The surface we set out to cover lay on TsaE, a tRNA threonylcarbamoyladenosine biosynthesis protein from an Elusimicrobiota bacterium. It took in a stretch of beta strand with nearby loops and helices, and it mixed hydrophobic side chains with charged ones.

Here is the target: MKYIATSVEETYKIASEIVKKYVKKYNIVFFLLYGNLGSGKTEFVKGVAEGLGFNKKQIKSPTFVYVTEVFNKKYKLFHIDFYRIEKKFVSDIVHDLLENIDLERKKMVFCFEWADKISYKTKLLLANITHAVIAEIKFKMVSSTERKIVVYEK

And here is the starting minibinder, 71 residues long: DDALRRAIAALRAAAPEVAGLDEADLRRKGLHVGPVPRRSGRRRPRIVRFYVLFPQDPDVYVRYTVYVPRP

Modelled complex:
Amino acid sequence: MKYIATSVEETYKIASEIVKKYVKKYNIVFFLLYGNLGSGKTEFVKGVAEGLGFNKKQIKSPTFVYVTEVFNKKYKLFHIDFYRIEKKFVSDIVHDLLENIDLERKKMVFCFEWADKISYKTKLLLANITHAVIAEIKFKMVSSTERKIVVYEK
Amino acid sequence: DDALRRAIAALRAAAPEVAGLDEADLRRKGLHVGPVPRRSGRRRPRIVRFYVLFPQDPDVYVRYTVYVPRP
């Protein structure tokens, strides 16, 4: 699926629509986000948060904090940013997150920024989780106001 | 150690709710420092972790986690 967002607000709406569709069908949603700085990844995460009933202000770029978790009655939302993390440590963080993965009460959504640092072996681990879906999302800055968002469901 | 000090500083920078609190204040308010609290045969990552609660919506919280690299 391909989207064109002409504003930050359109990115929020697109992301909210996408996450609402996935959480109806799956208990666990992994969003793997790819793109350069300023391509719309963090704004997409804010739209995901809004779609799940969180306040967008609770989502900030976690450049200095690797993992932010927000939690409500229905959902857990994890925002992970690998920008400042050496690739060799990424597997440890993913395994830690998966140790807390639990299907009994709340649906879970994971947003991985800089997902290109996730190894193939680690992606296979995510793909084998029961009742989960992986969506790889590629962001491209087309102009100062336009972003291209392409979703590949795995 | 320096890695821990940097992890606490990163938490303060990212969490506006606690930006003005020093380490002693954070520990009094429930800052967790140490390994991930799990029973596992595996080596567990070191973390700095803090919960922010919202009095008007007690079913909502934010949990910040910073991973502290081992030497």

Every structure and binding outcome here came from computation, and none was measured. A script chose the swaps, all in the binder, and each trial was compared with the best design so far, which I'll call the reference. The first reference was the starting design, which had no reliable placement on the target.

## Trial 1: Positions 42 and 63

We began with Arg42→Met/Arg63→Ile, and predicted affinity worsened. Hydrophobic side chains replaced positive charges in a loop and in the binder's third strand. Neither design docked convincingly, so no contact could explain the drop.

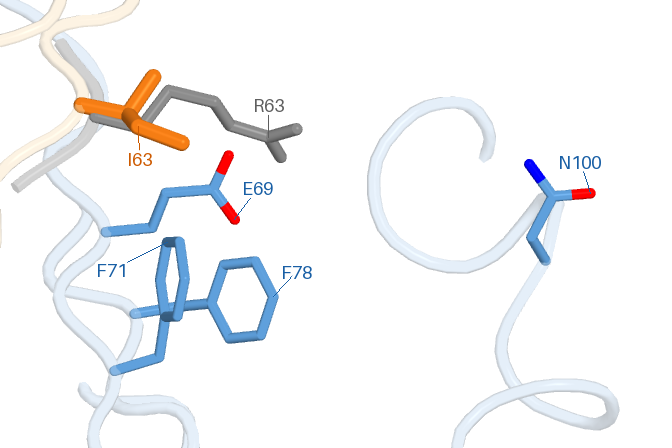
Arg63→Ile near target Glu69, Phe71, Phe78 and Asn100, with the old side chain gray, the new one orange and the target's residues blue. Here and below, any dashes link polar atoms that lie close in one sampled model; a bond that most other predictions lack is treated as absent in the text.

## Trial 2: Position 61

The modeling suggested that Tyr61→Arg left binding about the same. An aromatic ring on the third strand became a flexible, charged side chain, but with both poses uncertain this told us little. We kept the tyrosine.

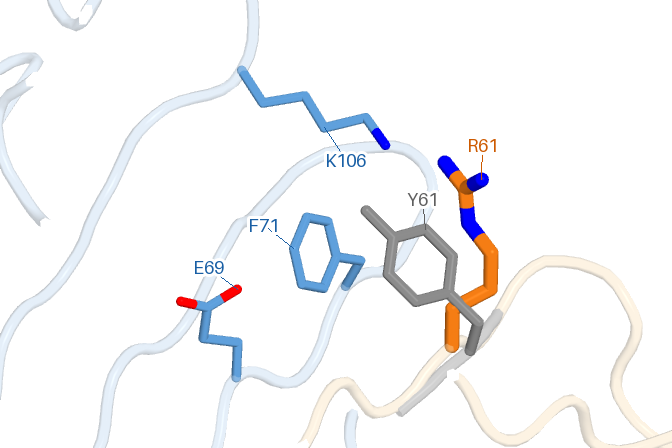
Tyr61→Arg, with target Glu69, Phe71 and Lys106.

## Trial 3: Positions 60 and 63

Once Val60→Trp/Arg63→Asn was made, the predicted interaction was undermined. The third strand gained a bulky ring and lost a charge. There was still no trustworthy pose from which to read a cause.

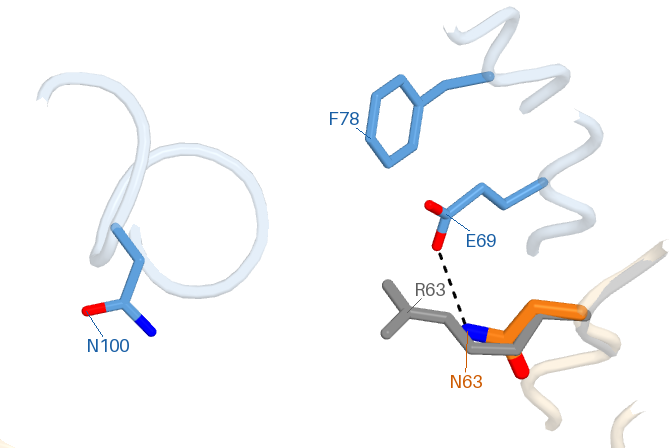
Arg63→Asn, with target Glu69, Phe78 and Asn100.

## Trial 4: Position 38

The Arg38→Pro form was predicted to grip the target about as tightly as the reference. Proline removed a charge and should have stiffened this loop, but the binder's placement remained doubtful, and the starting design stayed.

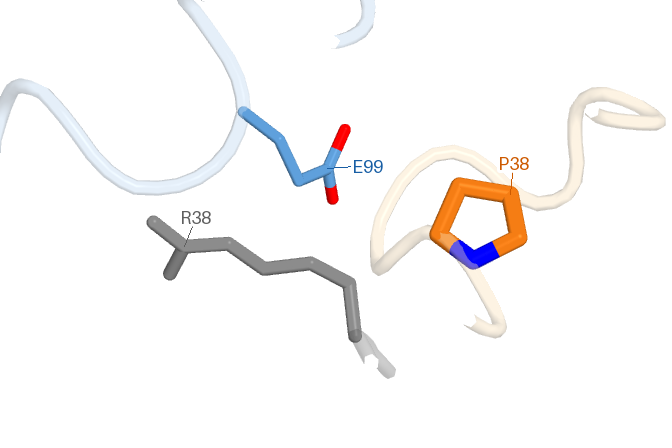
Arg38→Pro near target Glu99, with the old binder laid onto the new pose.

## Trial 5: Position 65

For this binder, Thr65→Ile helped predicted binding enormously. A credible complex appeared, in which the new isoleucine, on the third strand, lay against the target's Val67 and hydrogen-bonded to it backbone to backbone.

Why might so small a swap have mattered? Threonine and isoleucine both branch at the beta carbon and suit strands, but isoleucine has no hydroxyl to bury. Its hydrophobic surface probably suited the valine and helped the two strands pair. This became the reference.

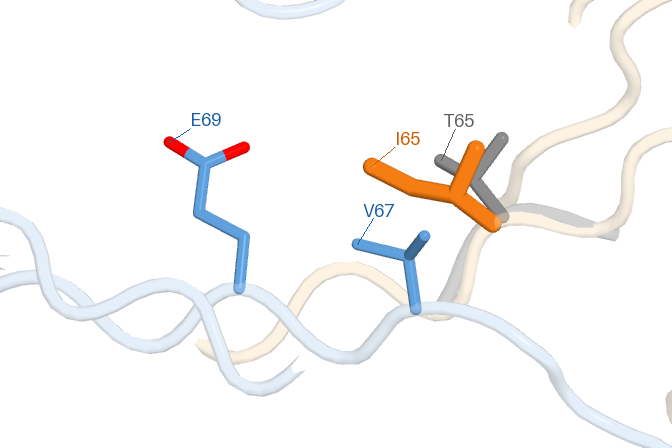
Thr65→Ile, with target Val67 and Glu69.

## Trial 6: Position 49

Arg49→His rendered the binder far less potent in the prediction. From the second strand, arginine had rested against the target's Asp96 and formed a salt bridge with it. Histidine, shorter and mostly uncharged, managed only a hydrogen bond. New contacts with target Phe64, Val65 and Tyr66 did not compensate, which suggested that arginine's charge and reach mattered.

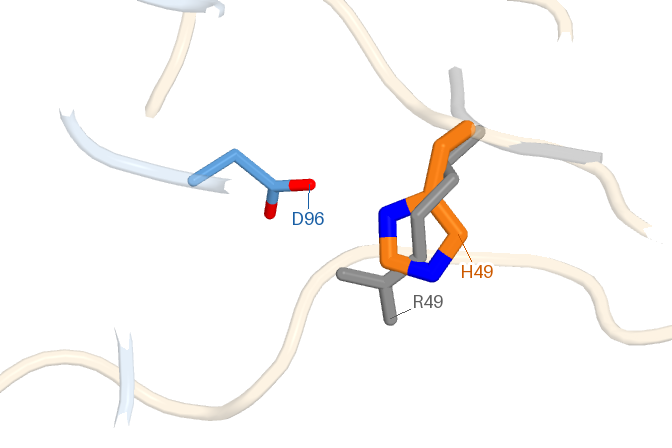
Arg49→His, with target Asp96.

## Trial 7: Positions 44 and 60

With Arg44→Glu/Val60→Tyr, computed affinity fell. Loop position 44 had no lasting contact with either charge. On the third strand, valine had touched the target's Phe54, whereas tyrosine met the polar Gln58 and Asn72 instead. The binder's Asp59 also lost touch with target Lys73. The ring may have been too large for the spot, though the charge reversal could have contributed.

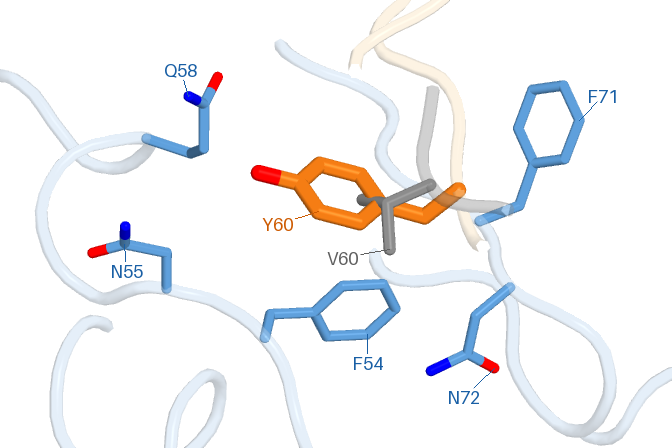
Val60→Tyr, with target Phe54, Gln58 and Asn72 among the residues drawn.

## Trial 8: Positions 59 and 67

The model suggested that Asp59→Leu/Tyr67→Leu loosened binding drastically, and it no longer placed the binder reliably. Asp59, in a loop, had sat against the target's Lys73. Tyr67, on the third strand, had nestled against target Val67, Ile93 and Asp96 while hydrogen-bonding to that aspartate. Leucine could supply neither a negative charge nor a hydroxyl-tipped ring, and either loss might have been responsible.

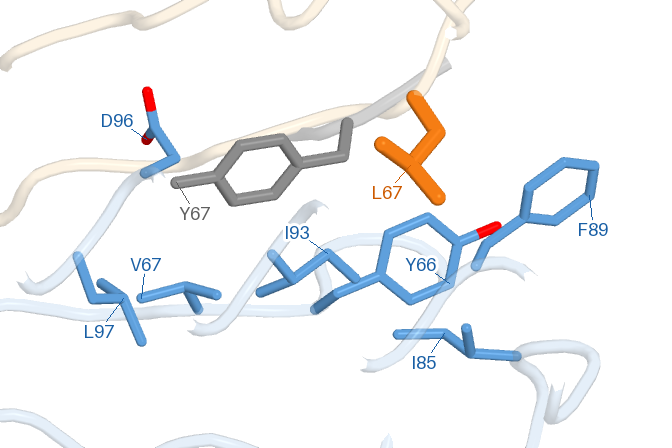
Tyr67→Leu, with target Val67, Ile93, Asp96 and their neighbors.

## Trial 9: Positions 11 and 45

After Leu11→Met/Pro45→Ile, the predicted interaction was severely weakened and the pose became uncertain. Yet Leu11, in the first helix, had only grazed the target's Val65, and Pro45, in a loop, had no consistent partner. The contacts did not explain this one. Perhaps these residues supported the binder's own shape.

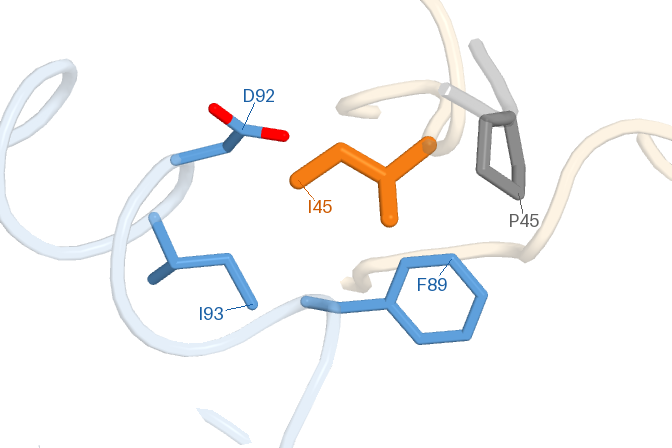
Pro45→Ile near target Phe89, Asp92 and Ile93, with the variant laid onto the earlier design's pose.

## Trial 10: Positions 49 and 63

The Arg49→Gln/Arg63→Ala form was expected to grip far less tightly. Like histidine, glutamine offered the target's Asp96 a hydrogen bond in place of a salt bridge. Alanine kept the backbone hydrogen bond to target Glu69 but gave up arginine's packing and salt bridge there.

Elsewhere, the binder's Pro37 reached target Asp96, while its Arg39 stopped leaning on target His95. Removing Arg63 also took a positive charge away from the target's Lys76, but any relief seemed outweighed by the lost charge pairs.

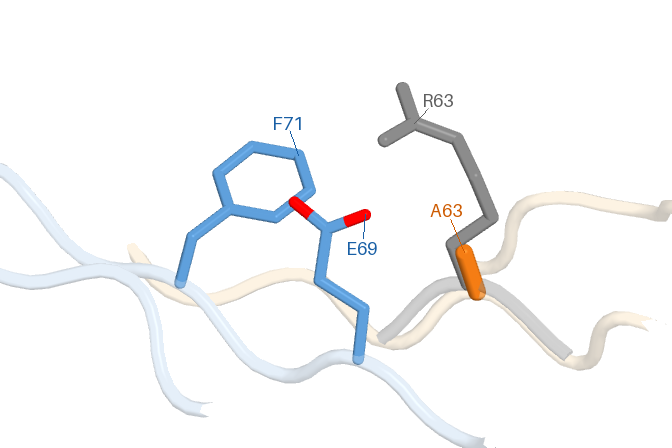
Arg63→Ala, with target Glu69 and Phe71.

## Trial 11: Positions 49 and 59

Arg49→Tyr/Asp59→Tyr badly hindered predicted binding, leaving no dependable pose. Neutral rings replaced the charged residues that had faced the target's Asp96 and Lys73. We could not divide the blame, but the result fitted the earlier losses at both positions.

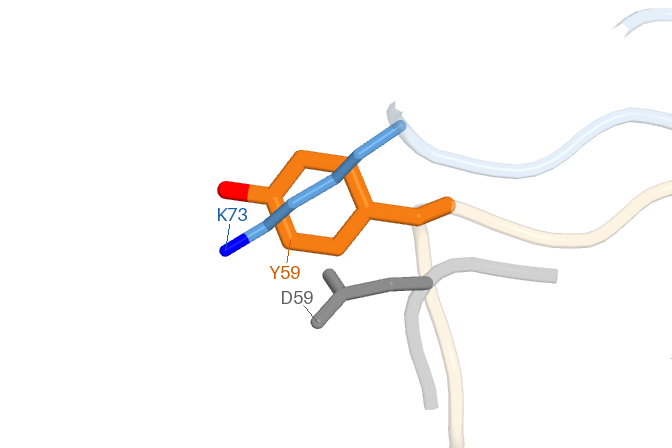
Asp59→Tyr, with target Lys73.

## Trial 12: Positions 14 and 39

Ala14→Asp/Arg39→Ala made the binder more potent, according to the model. In the first helix, Ala14 had simply touched the target's Val65. Aspartate lay along the target loop from Pro62 to Val65 and hydrogen-bonded to the backbone of Thr63, Phe64 and Val65. A short carboxylate is well suited to gathering a loop's exposed NH groups.

At loop position 39, alanine lost arginine's hydrogen bond to target His95 but still touched that residue. It also met target Ser91 and made a backbone hydrogen bond to Asp92, perhaps because the smaller side chain let the loop settle closer. The binder's Tyr64 picked up target Val65 too. Either swap could have driven the gain, and both went into the reference.

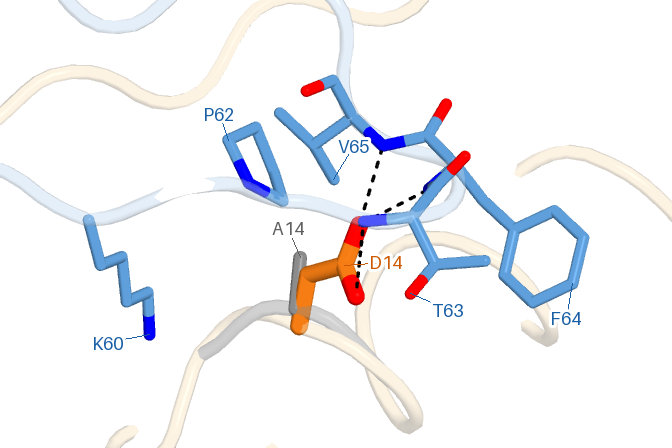
Ala14→Asp, with target Lys60, Pro62, Thr63, Phe64 and Val65.

## Trial 13: Positions 16 and 64

On making Pro16→Ser/Tyr64→Trp, we saw predicted affinity fall steeply and the docking turn unreliable. Pro16, in a loop, had only brushed the target's Lys60, while Tyr64, on the third strand, had lain against target Val65 and Thr68. Tryptophan may have crowded the paired strands, or serine may have left the loop too flexible.

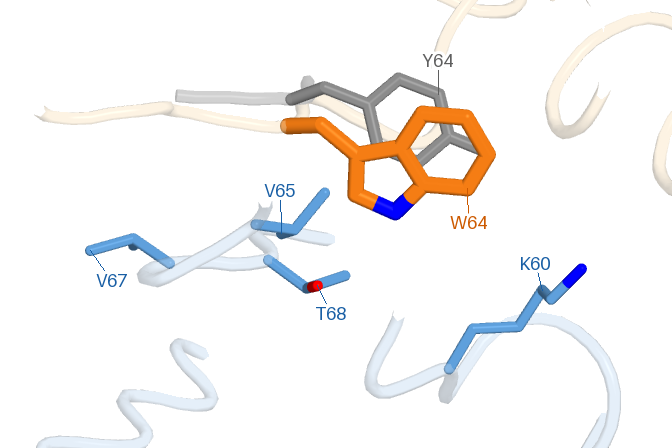
Tyr64→Trp, with target Lys60, Val65, Val67 and Thr68.

## Trial 14: Positions 52 and 56

The modeled complex suggested that Val52→Ile/Gln56→Leu tightened binding. Both swaps sat on the second strand. Position 52 made no sustained target contact before or after, and leucine kept glutamine's contact with the target's Gln58 while losing the hydrogen bond. So the contacts offered no clear reason, although better packing within the binder was possible. We carried both forward.

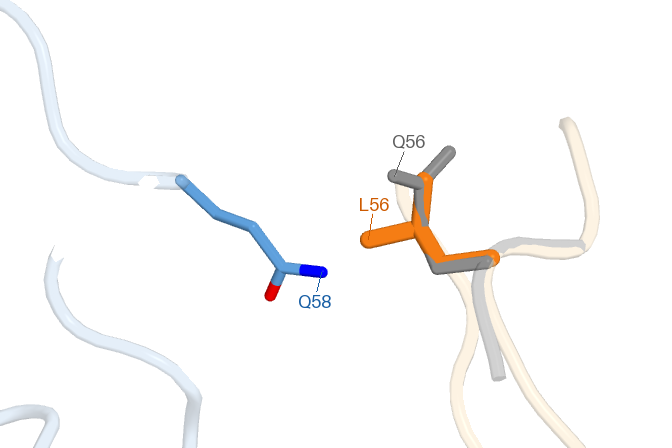
Gln56→Leu, with target Gln58.

## Trial 15: Positions 38 and 61

With Arg38→Pro/Tyr61→Arg in place, the computed interaction was greatly undermined. Proline gave up a salt bridge to the target's Asp92 and hardly reached it. Arg61 kept tyrosine's backbone hydrogen bond and contact with target Phe71. The binder's Asp14 traded its bonds to the backbone of target Phe64 and Val65 for other nearby contacts, and its Ala13 lost Phe64.

Each swap had looked harmless alone, but that was before the binder had a credible pose. Now there was an interface to disturb, and the lost salt bridge was one plausible cause.

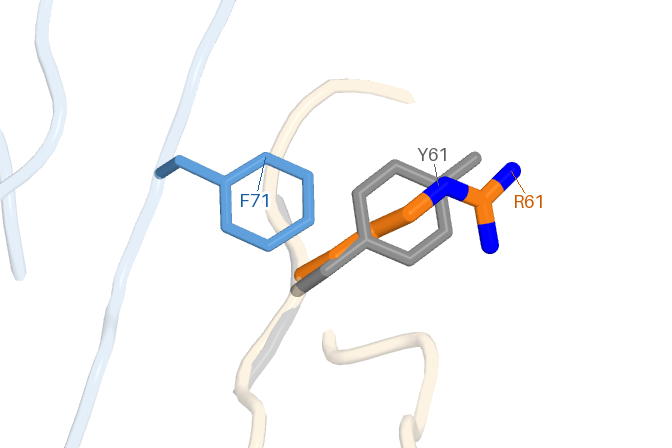
Tyr61→Arg, with target Phe71.

## Trial 16: Positions 14 and 46

The Asp14→Ile/Arg46→Trp form was predicted to hold the target much more weakly. Isoleucine touched only the target's Val65, with no side-chain hydrogen bonds to offer that loop. Arg46, in a binder loop, had bonded to the backbone of target Lys88, rested on Phe89 and formed a salt bridge with Asp92. Tryptophan kept none of this.

The binder's Ala10 and Ala13 also left target Phe64, and Arg38 lost its salt bridge. Fresh contacts with target Gln58 and Tyr66 apparently could not replace these anchors.

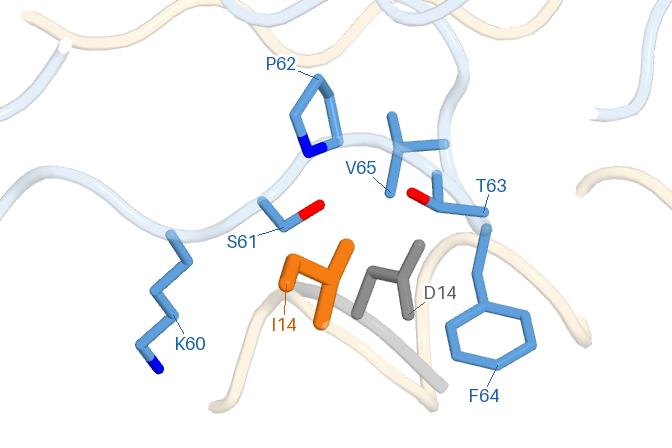
Asp14→Ile, with the target stretch from Lys60 to Val65.

## What the target wanted

The best design came from trial 14 and carried Ala14→Asp/Arg39→Ala/Val52→Ile/Gln56→Leu/Thr65→Ile. It had a confidently modeled interface and far better predicted binding than the start.

Its sequence was: DDALRRAIAALRADAPEVAGLDEADLRRKGLHVGPVPRASGRRRPRIVRFYILFPLDPDVYVRYIVYVPRP

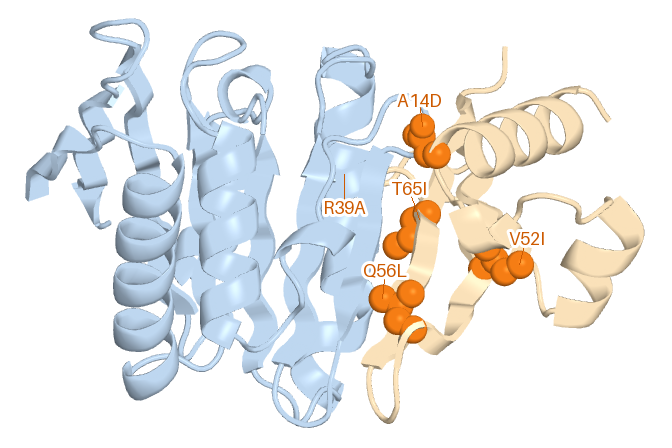
The whole final complex, with the target pale blue, the binder pale orange and side chains that differ from the start as orange spheres.

So what did the predictions favor? At the center, they favored strand pairing, with binder Tyr61, Arg63 and Ile65 bonded to the backbone of target Phe71, Glu69 and Val67. A branched hydrophobic residue at position 65 had the clearest support. Around it sat the binder's Val60 against target Phe54, Tyr64 against Val65 and Thr68, and Tyr67 against Val67, Ile93 and Asp96.

They also favored arginines facing the target's acids: binder position 49 for Asp96, 63 for Glu69, and 38 and 46 for Asp92. Aspartates suited position 59, beside target Lys73, and position 14, against the backbone of target Thr63 to Val65. Alanine at 39, isoleucine at 52 and leucine at 56 arrived in favorable pairs.

The predictions argued against neutralizing those charges, enlarging positions 60 and 64, or assuming that residues with little target contact were free to change. Of these warnings, only the one for Arg49 rested on a swap made alone.